Design review of a nanobody against a Hyphomicrobiales thioesterase domain-containing protein

Target, possibly a single domain of the protein: MGIVHGGWLLTFADYCLFVTARTASDPDEIVTISMNSEFVGMTFPSQRVEAKAEIVRAGRSLIFVRGLVSGLKGPILNFSGVAKVVPNKKISP

Starting nanobody: QVQLVESGGGLVQAEGSLRLSCLVSGDVDDWYNIGWYRQAPGKQREFVARIYDDGTTDYADSVRGRFTISKDNSKKTLYLQMGSLQPEDTAVYYCRLVSDGVYWGQGTQVTVSS

Co-folded model of the target and the binder:
């Protein structure tokens, strides 16, 4: 059976969360505080997957993101998470 | 749907001034911040300045003291007053809004000649 373990999907989702949150936080850095996920489908070796993520809310301290990893046969992983904004020391009033 | 349209770019001599405008259309009642970025040829896009909903501002070190960001909520317009311009300020300037998402304008070219 060519089913791939879900760990790499979680790593992929975490990366997508980070990149998405960084679009809102830039030029500030972020750290991921938490991520929740639900495995809703299976993947196989060599299957192309893609993630779509969006900002739910972006504030001065916290950025909330949600997303979905999908493959050819539909949804695979639902995820959401929170990033903490780390103020950039090289910008100021 | 949210749209951002920049204007006010152009060619200016060193030590000159320009004012950029960014018109925001659409429903954006919960602006967390809005600001300016720029991208010079061969370089990555970089932060210039931002203004938060509460009116506080941040500037990149390279423009602090020369550029002033402001907004007019009644006109839904963001401004960047650029003074003491130098050739290094030559770039495409982009407006960026952070609210329930991240929105970018198309950019406006600023060219500072020696």
């Amino acid at each position: 059976m060519g089913i791939v373990h879900g760990g790499w999907l979680l790593t992929f989702a975490d990366y997508c969360l980070f990149v998405t949150a960084r679009t809102a936080s830039d030029p500030d850095e972020i750290v991921t505080i938490s991520m929740n996920s639900e495995f809703v489908g299976m993947t196989f070796p060599s299957q192309r997957v893609e993630a779509k993520a969006e900002i739910v809310r972006a504030g001065r301290s916290l950025i909330f993101v949600r997303g979905l990893v999908s493959g050819l046969k539909g949804p695979i992983l639902n995820f959401s998470g929170v990033a903490k904004v780390v103020p950039n020391k090289k910008i100021s009033p | 749907q949210v749209q951002l349209v920049e204007s006010g770019g152009g060619l200016v001599q060193a030590e000159g001034s320009l004012r950029l405008s960014c018109l925001v259309s659409g429903d954006v009642d919960d602006w967390y911040n809005i600001g300016w970025y720029r991208q010079a040829p061969g370089k990555q896009r970089e932060f210039v300045a931002r203004i938060y909903d509460d009116g506080t501002t941040d500037y990149a070190d390279s423009v602090r003291g020369r550029f002033t960001i402001s907004k007019d909520n009644s006109k839904k317009t963001l401004y960047l007053q650029m003074g003491s311009l130098q050739p290094e300020d030559t770039a495409v300037y982009y407006c960026r809004l952070v609210s329930d998402g991240v929105y970018w304008g198309q950019g406006t070219q600023v060219t500072v000649s020696s």

The site on the target spans a helical stretch (T23–S25), the acidic loop after it (D26–D28), a strand (E54–A58) leading into G59 and R60, and a C-terminal loop (K89–P93). Residues are numbered sequentially along each chain, without an antibody numbering scheme. All structures and binding effects here are computed and would need experiments to confirm them.

Design 1. The edit is Y to E at position 52 in CDR2, where the tyrosine rests against target R60. The predicted call is reduced binding. E52 forms a salt bridge with R60, but binder T56 loses its hydrogen bond to that arginine, and binder Y37 loses one to target D26. Charge pairing seems an inadequate substitute for the tyrosine.

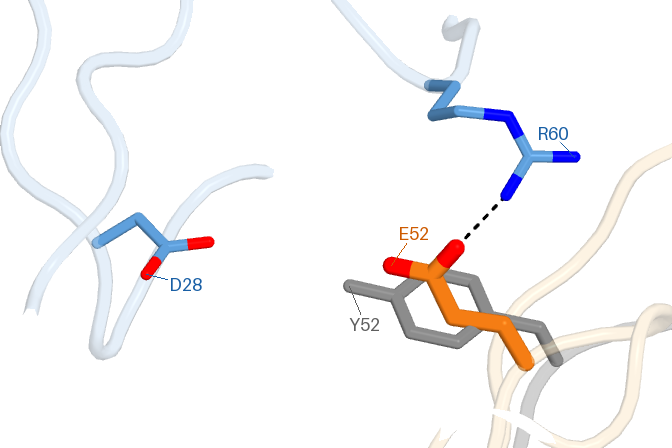
Y to E at position 52 near target D28 and R60, with the old side chain gray, the new one orange and target residues blue. Here and below, any dashes link polar atoms that lie close in one sampled model; a bond that most other predictions lack is treated as absent in the text.

Design 2. T to P at position 57 replaces a CDR2 residue that only grazes target S92 and P93. This pushes predicted binding upward, and it becomes the working design. P57 makes no lasting contact, and binder Y59 releases target S92 and P93, while binder R50 gains hydrogen bonds to the backbone of target S25 and D26. Proline may help indirectly by restraining the binder's backbone.

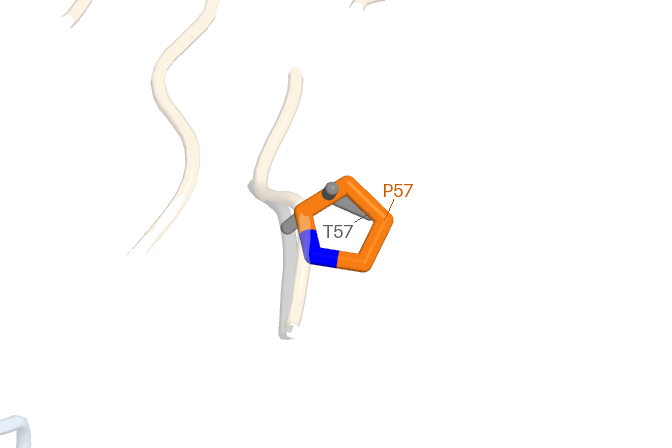
T to P at position 57, with the old binder overlaid on the new pose and no target residue close enough to draw.

Design 3. The edits are Y to F at position 32 in CDR1 and V to I at position 102 in CDR3. Y32 lies against target I55, R57 and A58 and hydrogen-bonds to the V56 backbone, while V102 touches target T23. Modelled engagement intensifies, and both edits carry forward. F32 lies along target I55–A58, and I102 reaches A24 as well as T23. Better nonpolar packing is plausible, but this comparison cannot divide the credit.

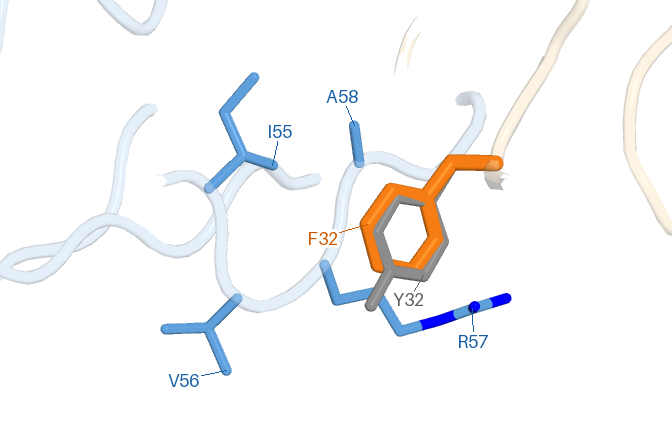
Y to F at position 32, with target I55, V56, R57 and A58.

Design 4. D to S at position 54 changes a CDR2 residue that forms a salt bridge with target R60. Affinity is estimated to be far below the working design's. S54 finds no stable partner, and binder F32 slips off target I55 and V56. The lost charge pair probably helps seat the binder.

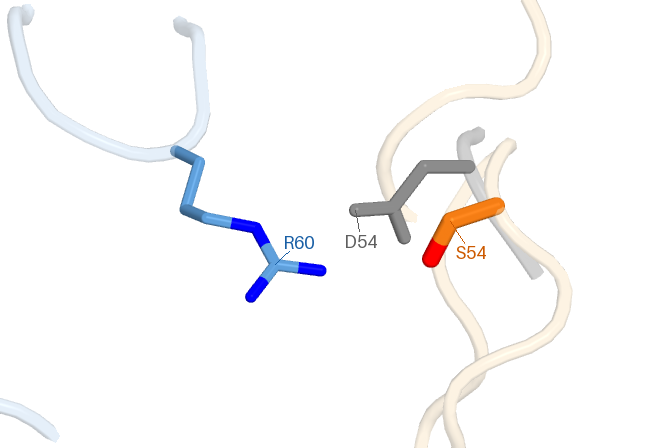
D to S at position 54 near target R60, with the old binder overlaid on the new pose.

Design 5. D to E at position 54 comes with V to F at position 98 in CDR3. D54 pairs with target R60, and V98 brushes target A24, I55 and A58. The binder is predicted to bind far less readily. No reliable binding arrangement emerges, so neither the longer acid nor the bulky ring can be singled out.

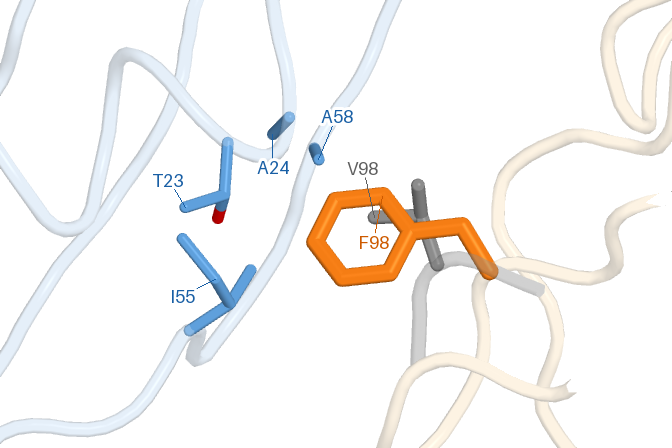
V to F at position 98, with target T23, A24, I55 and A58.

Design 6. F to G at position 32 removes the ring lying along target I55–A58. Predicted affinity is compromised. G32 keeps no consistent contact, although binder N33 gains a hydrogen bond to the target A58 backbone and binder V98 meets target I55. These apparently cannot replace the ring's broad packing surface.

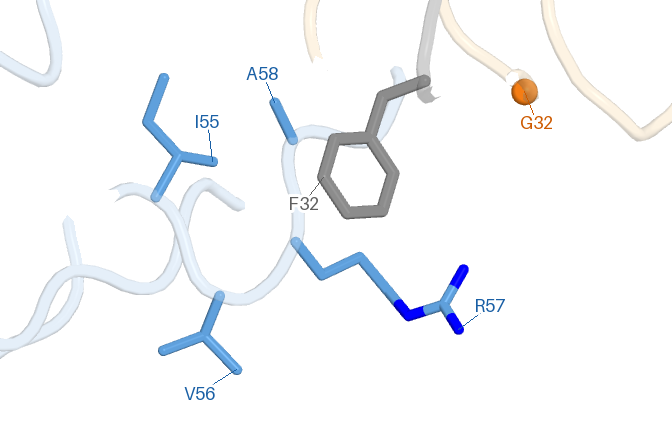
F to G at position 32, with target I55, V56, R57 and A58.

Design 7. F to R at position 32 replaces the same ring on target I55–A58. The prediction is much weaker binding. R32 loses the packing and sits near target R57, so repulsion between positive charges likely adds to the cost.

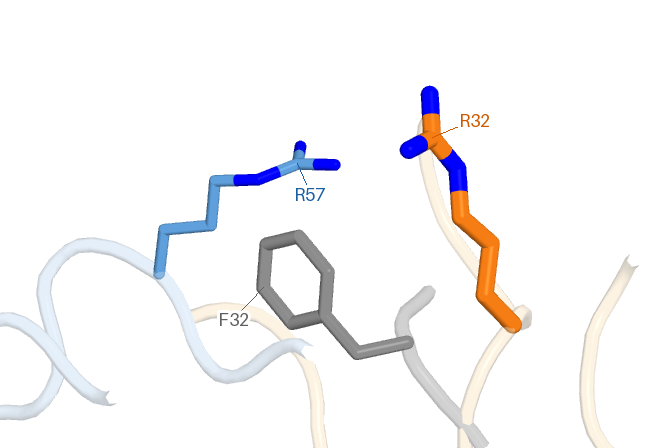
F to R at position 32 near target R57, with the old binder overlaid on the new pose.

Design 8. D to E at position 58 lengthens a CDR2 acid that sits near the like-charged target D28. Computed binding moves upward, making this the working design. E58 remains near D28 but now leans on target I91. Binder F47 also regains I91, and binder Y59 recovers its backbone hydrogen bond with target S92 and its contact with P93. The extra methylene seems to help secure the target's C-terminal loop.

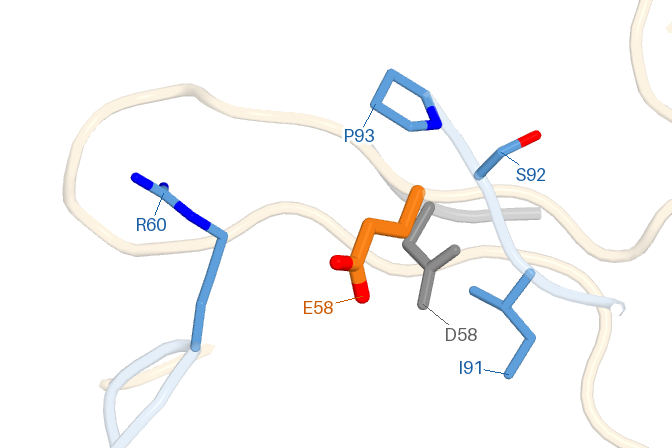
D to E at position 58, with target R60, I91, S92 and P93.

Design 9. Y to F at position 52 takes the hydroxyl off the ring resting on target R60. Predicted engagement wanes sharply. F52 still lies against R60, while binder F32 loses target I55. The contacts do not clearly explain so large a drop.

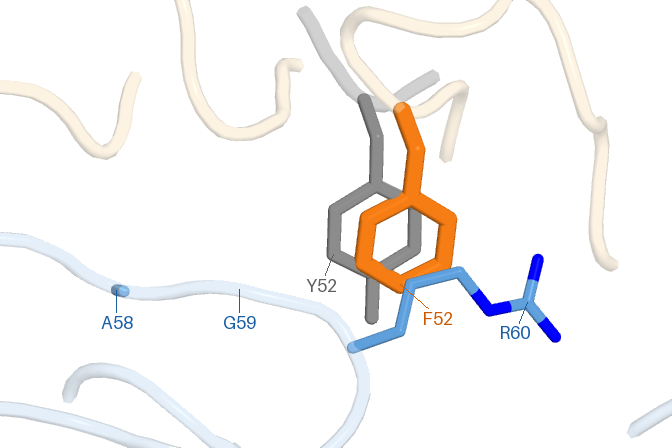
Y to F at position 52, with target A58, G59 and R60.

Design 10. T to S at position 56 trims a CDR2 residue that both touches and hydrogen-bonds to target R60. Estimated affinity stays close to that of the working design, which keeps T56. S56 only skims R60, suggesting that the threonine's contact is dispensable.

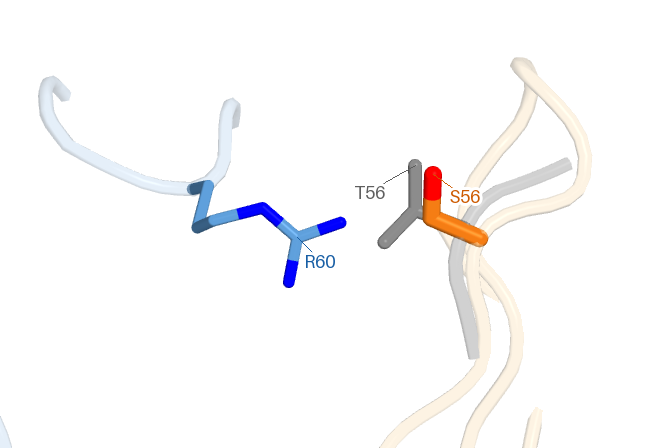
T to S at position 56, with target R60.

Design 11. Y to F at position 52 is paired with D to S at position 100 in CDR3. Y52 rests on target R60, while D100 sits near the like-charged target E54 and shares a backbone hydrogen bond with target I55. The binder is expected to bind about as before, and neither edit is kept. F52 stays on R60, and S100 retains the backbone bond without the repulsion. That relief might offset the penalty seen in design 9, though the contacts do not establish it.

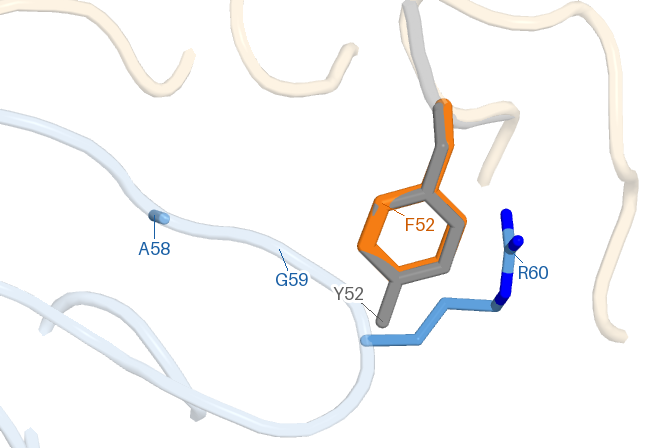
Y to F at position 52, with target A58, G59 and R60.

Design 12. G to D at position 55 accompanies T to S at position 56. Binder G55 has no regular target partner, and T56 touches and hydrogen-bonds to target R60. Predicted affinity is roughly conserved, and the working design stands. D55 finds no partner either and S56 only grazes R60, so the added charge seems to go unused.

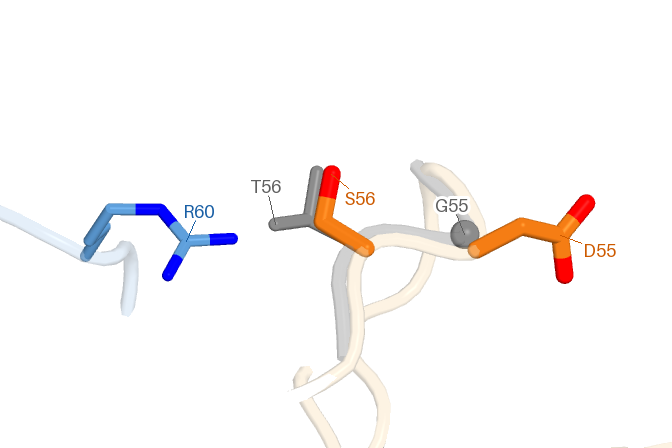
G to D at position 55 and T to S at position 56, with target R60.

Design 13. I to V at position 102 shortens the side chain covering target T23 and A24. The predicted call is greatly reduced binding. V102 keeps T23 but loses A24. The extra carbon appears important for reaching across the helix, which supports a real contribution from I102 in design 3.

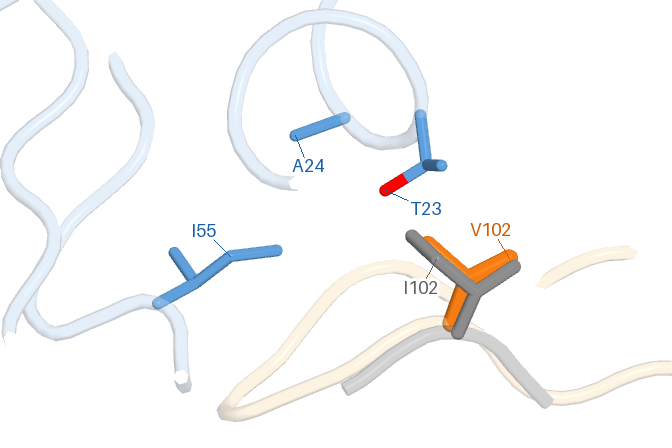
I to V at position 102, with target T23, A24 and I55.

Design 14. R to K at position 50 alters a CDR2 residue that forms a salt bridge with target D28 and hydrogen-bonds to the backbone of S25 and D26. This pushes modelled binding steeply downward. K50 keeps the backbone bonds but loses the salt bridge, and binder F47 and Y59 lose contacts with target I91–P93. Arginine's broad guanidinium group can probably serve backbone and acid together, where lysine's single amine cannot.

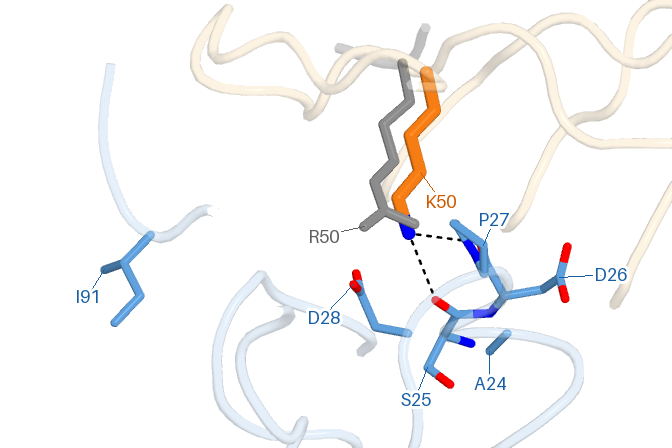
R to K at position 50, with target A24, S25, D26, P27, D28 and I91.

Design 15. Y to F at position 52 is combined with I to V at position 102, changing the residues on target R60 and on target T23 and A24, respectively. Computed engagement falls sharply. F52 stays on R60, V102 loses A24, and binder E58 leaves target I91 for S92. The drop agrees with what each edit does alone.

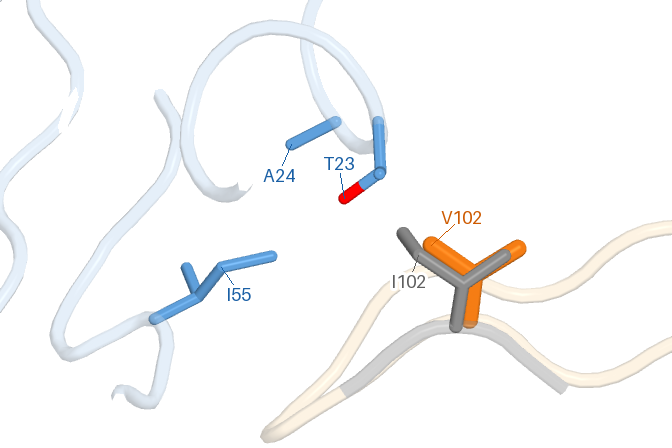
I to V at position 102, with target T23, A24 and I55.

Design 16. The edits are T to S at position 56 and D to S at position 100. T56 touches and hydrogen-bonds to target R60, while D100 bonds to the target I55 backbone near E54. Affinity is estimated to be near that of the working design, which is retained. Both serines preserve the hydrogen bonds, which may be why little changes.

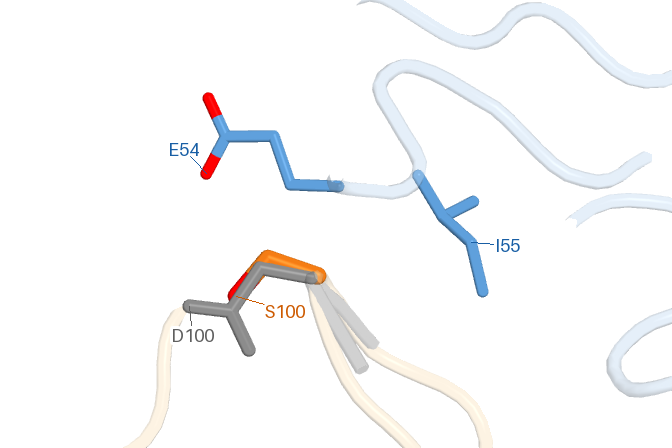
D to S at position 100, with target E54 and I55.

Design 17. G to Y at position 101 puts a ring on a CDR3 residue that just brushes target I55. The binder is predicted to bind much as before, and the edit is not kept. Y101 only skirts target A53 and E54, apparently finding no surface to settle against.

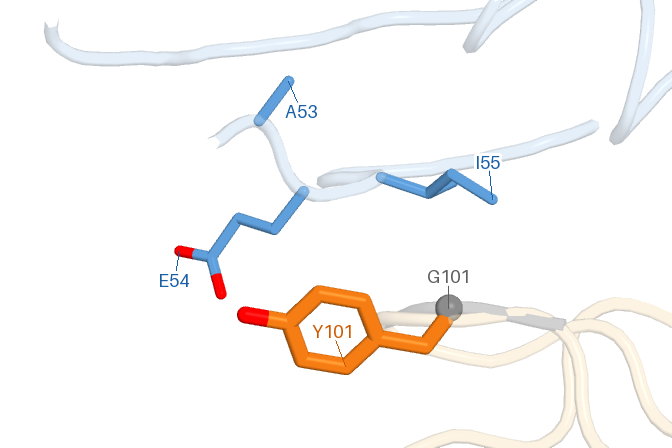
G to Y at position 101, with target A53, E54 and I55.

Design 18. D to S at position 100 is made alone, at the residue that bonds to the target I55 backbone and lies near E54. Predicted affinity is essentially conserved, so D100 stays. S100 keeps the bond, which needs no particular side chain. Removing the nearby like charge brings no evident benefit by itself, leaving the apparent compensation in design 11 uncertain.

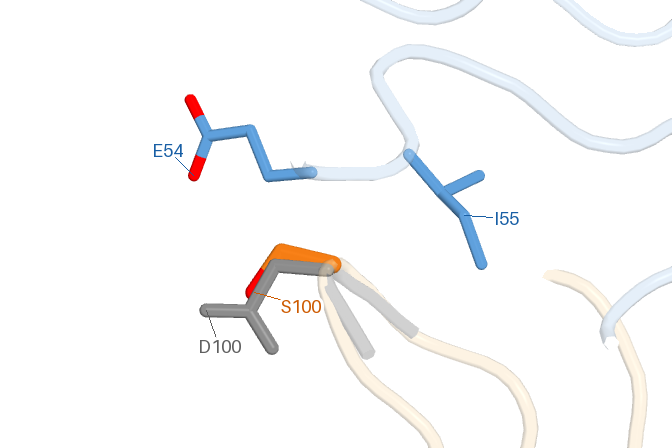
D to S at position 100, with target E54 and I55.

The best overall is design 8, which carries Y to F at position 32, T to P at position 57, D to E at position 58 and V to I at position 102. Its predicted binding is far better than the starting nanobody's, and its interface is modelled with confidence.

Final sequence: QVQLVESGGGLVQAEGSLRLSCLVSGDVDDWFNIGWYRQAPGKQREFVARIYDDGTPEYADSVRGRFTISKDNSKKTLYLQMGSLQPEDTAVYYCRLVSDGIYWGQGTQVTVSS

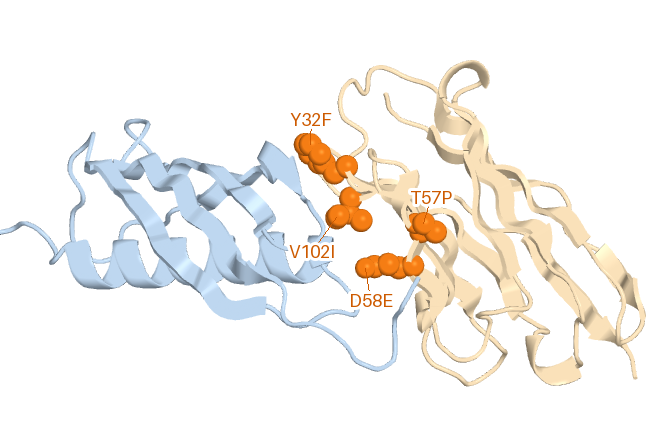
The whole final complex, with the target pale blue, the binder pale orange and side chains that differ from the start as orange spheres.

The predictions favor a binder with nonpolar packing on the target's strand and helix, and well-matched charges on its loops. For the packing, they prefer an aromatic ring at position 32 along target I55–A58, and isoleucine at 102 across target T23 and A24. For the charges, they prefer arginine at 50 against target S25, D26 and D28, and aspartate at 54 against target R60, with tyrosine at 52 alongside. Proline at 57 seems to help indirectly, while glutamate at 58 joins binder F47 and Y59 in holding target I91–P93. Binder Y37 on target D26, D53 on target R57 and R96 on target T23 also contribute contacts, but their importance is untested.

The predictions argue against glycine or arginine at 32, lysine at 50, glutamate at 52, serine at 54, valine at 102, and glutamate at 54 combined with phenylalanine at 98. Phenylalanine at 52 is risky, being tolerated only alongside serine at 100. Binder positions 55, 56, 100 and 101 accept the substitutions tried, with no clear predicted gain.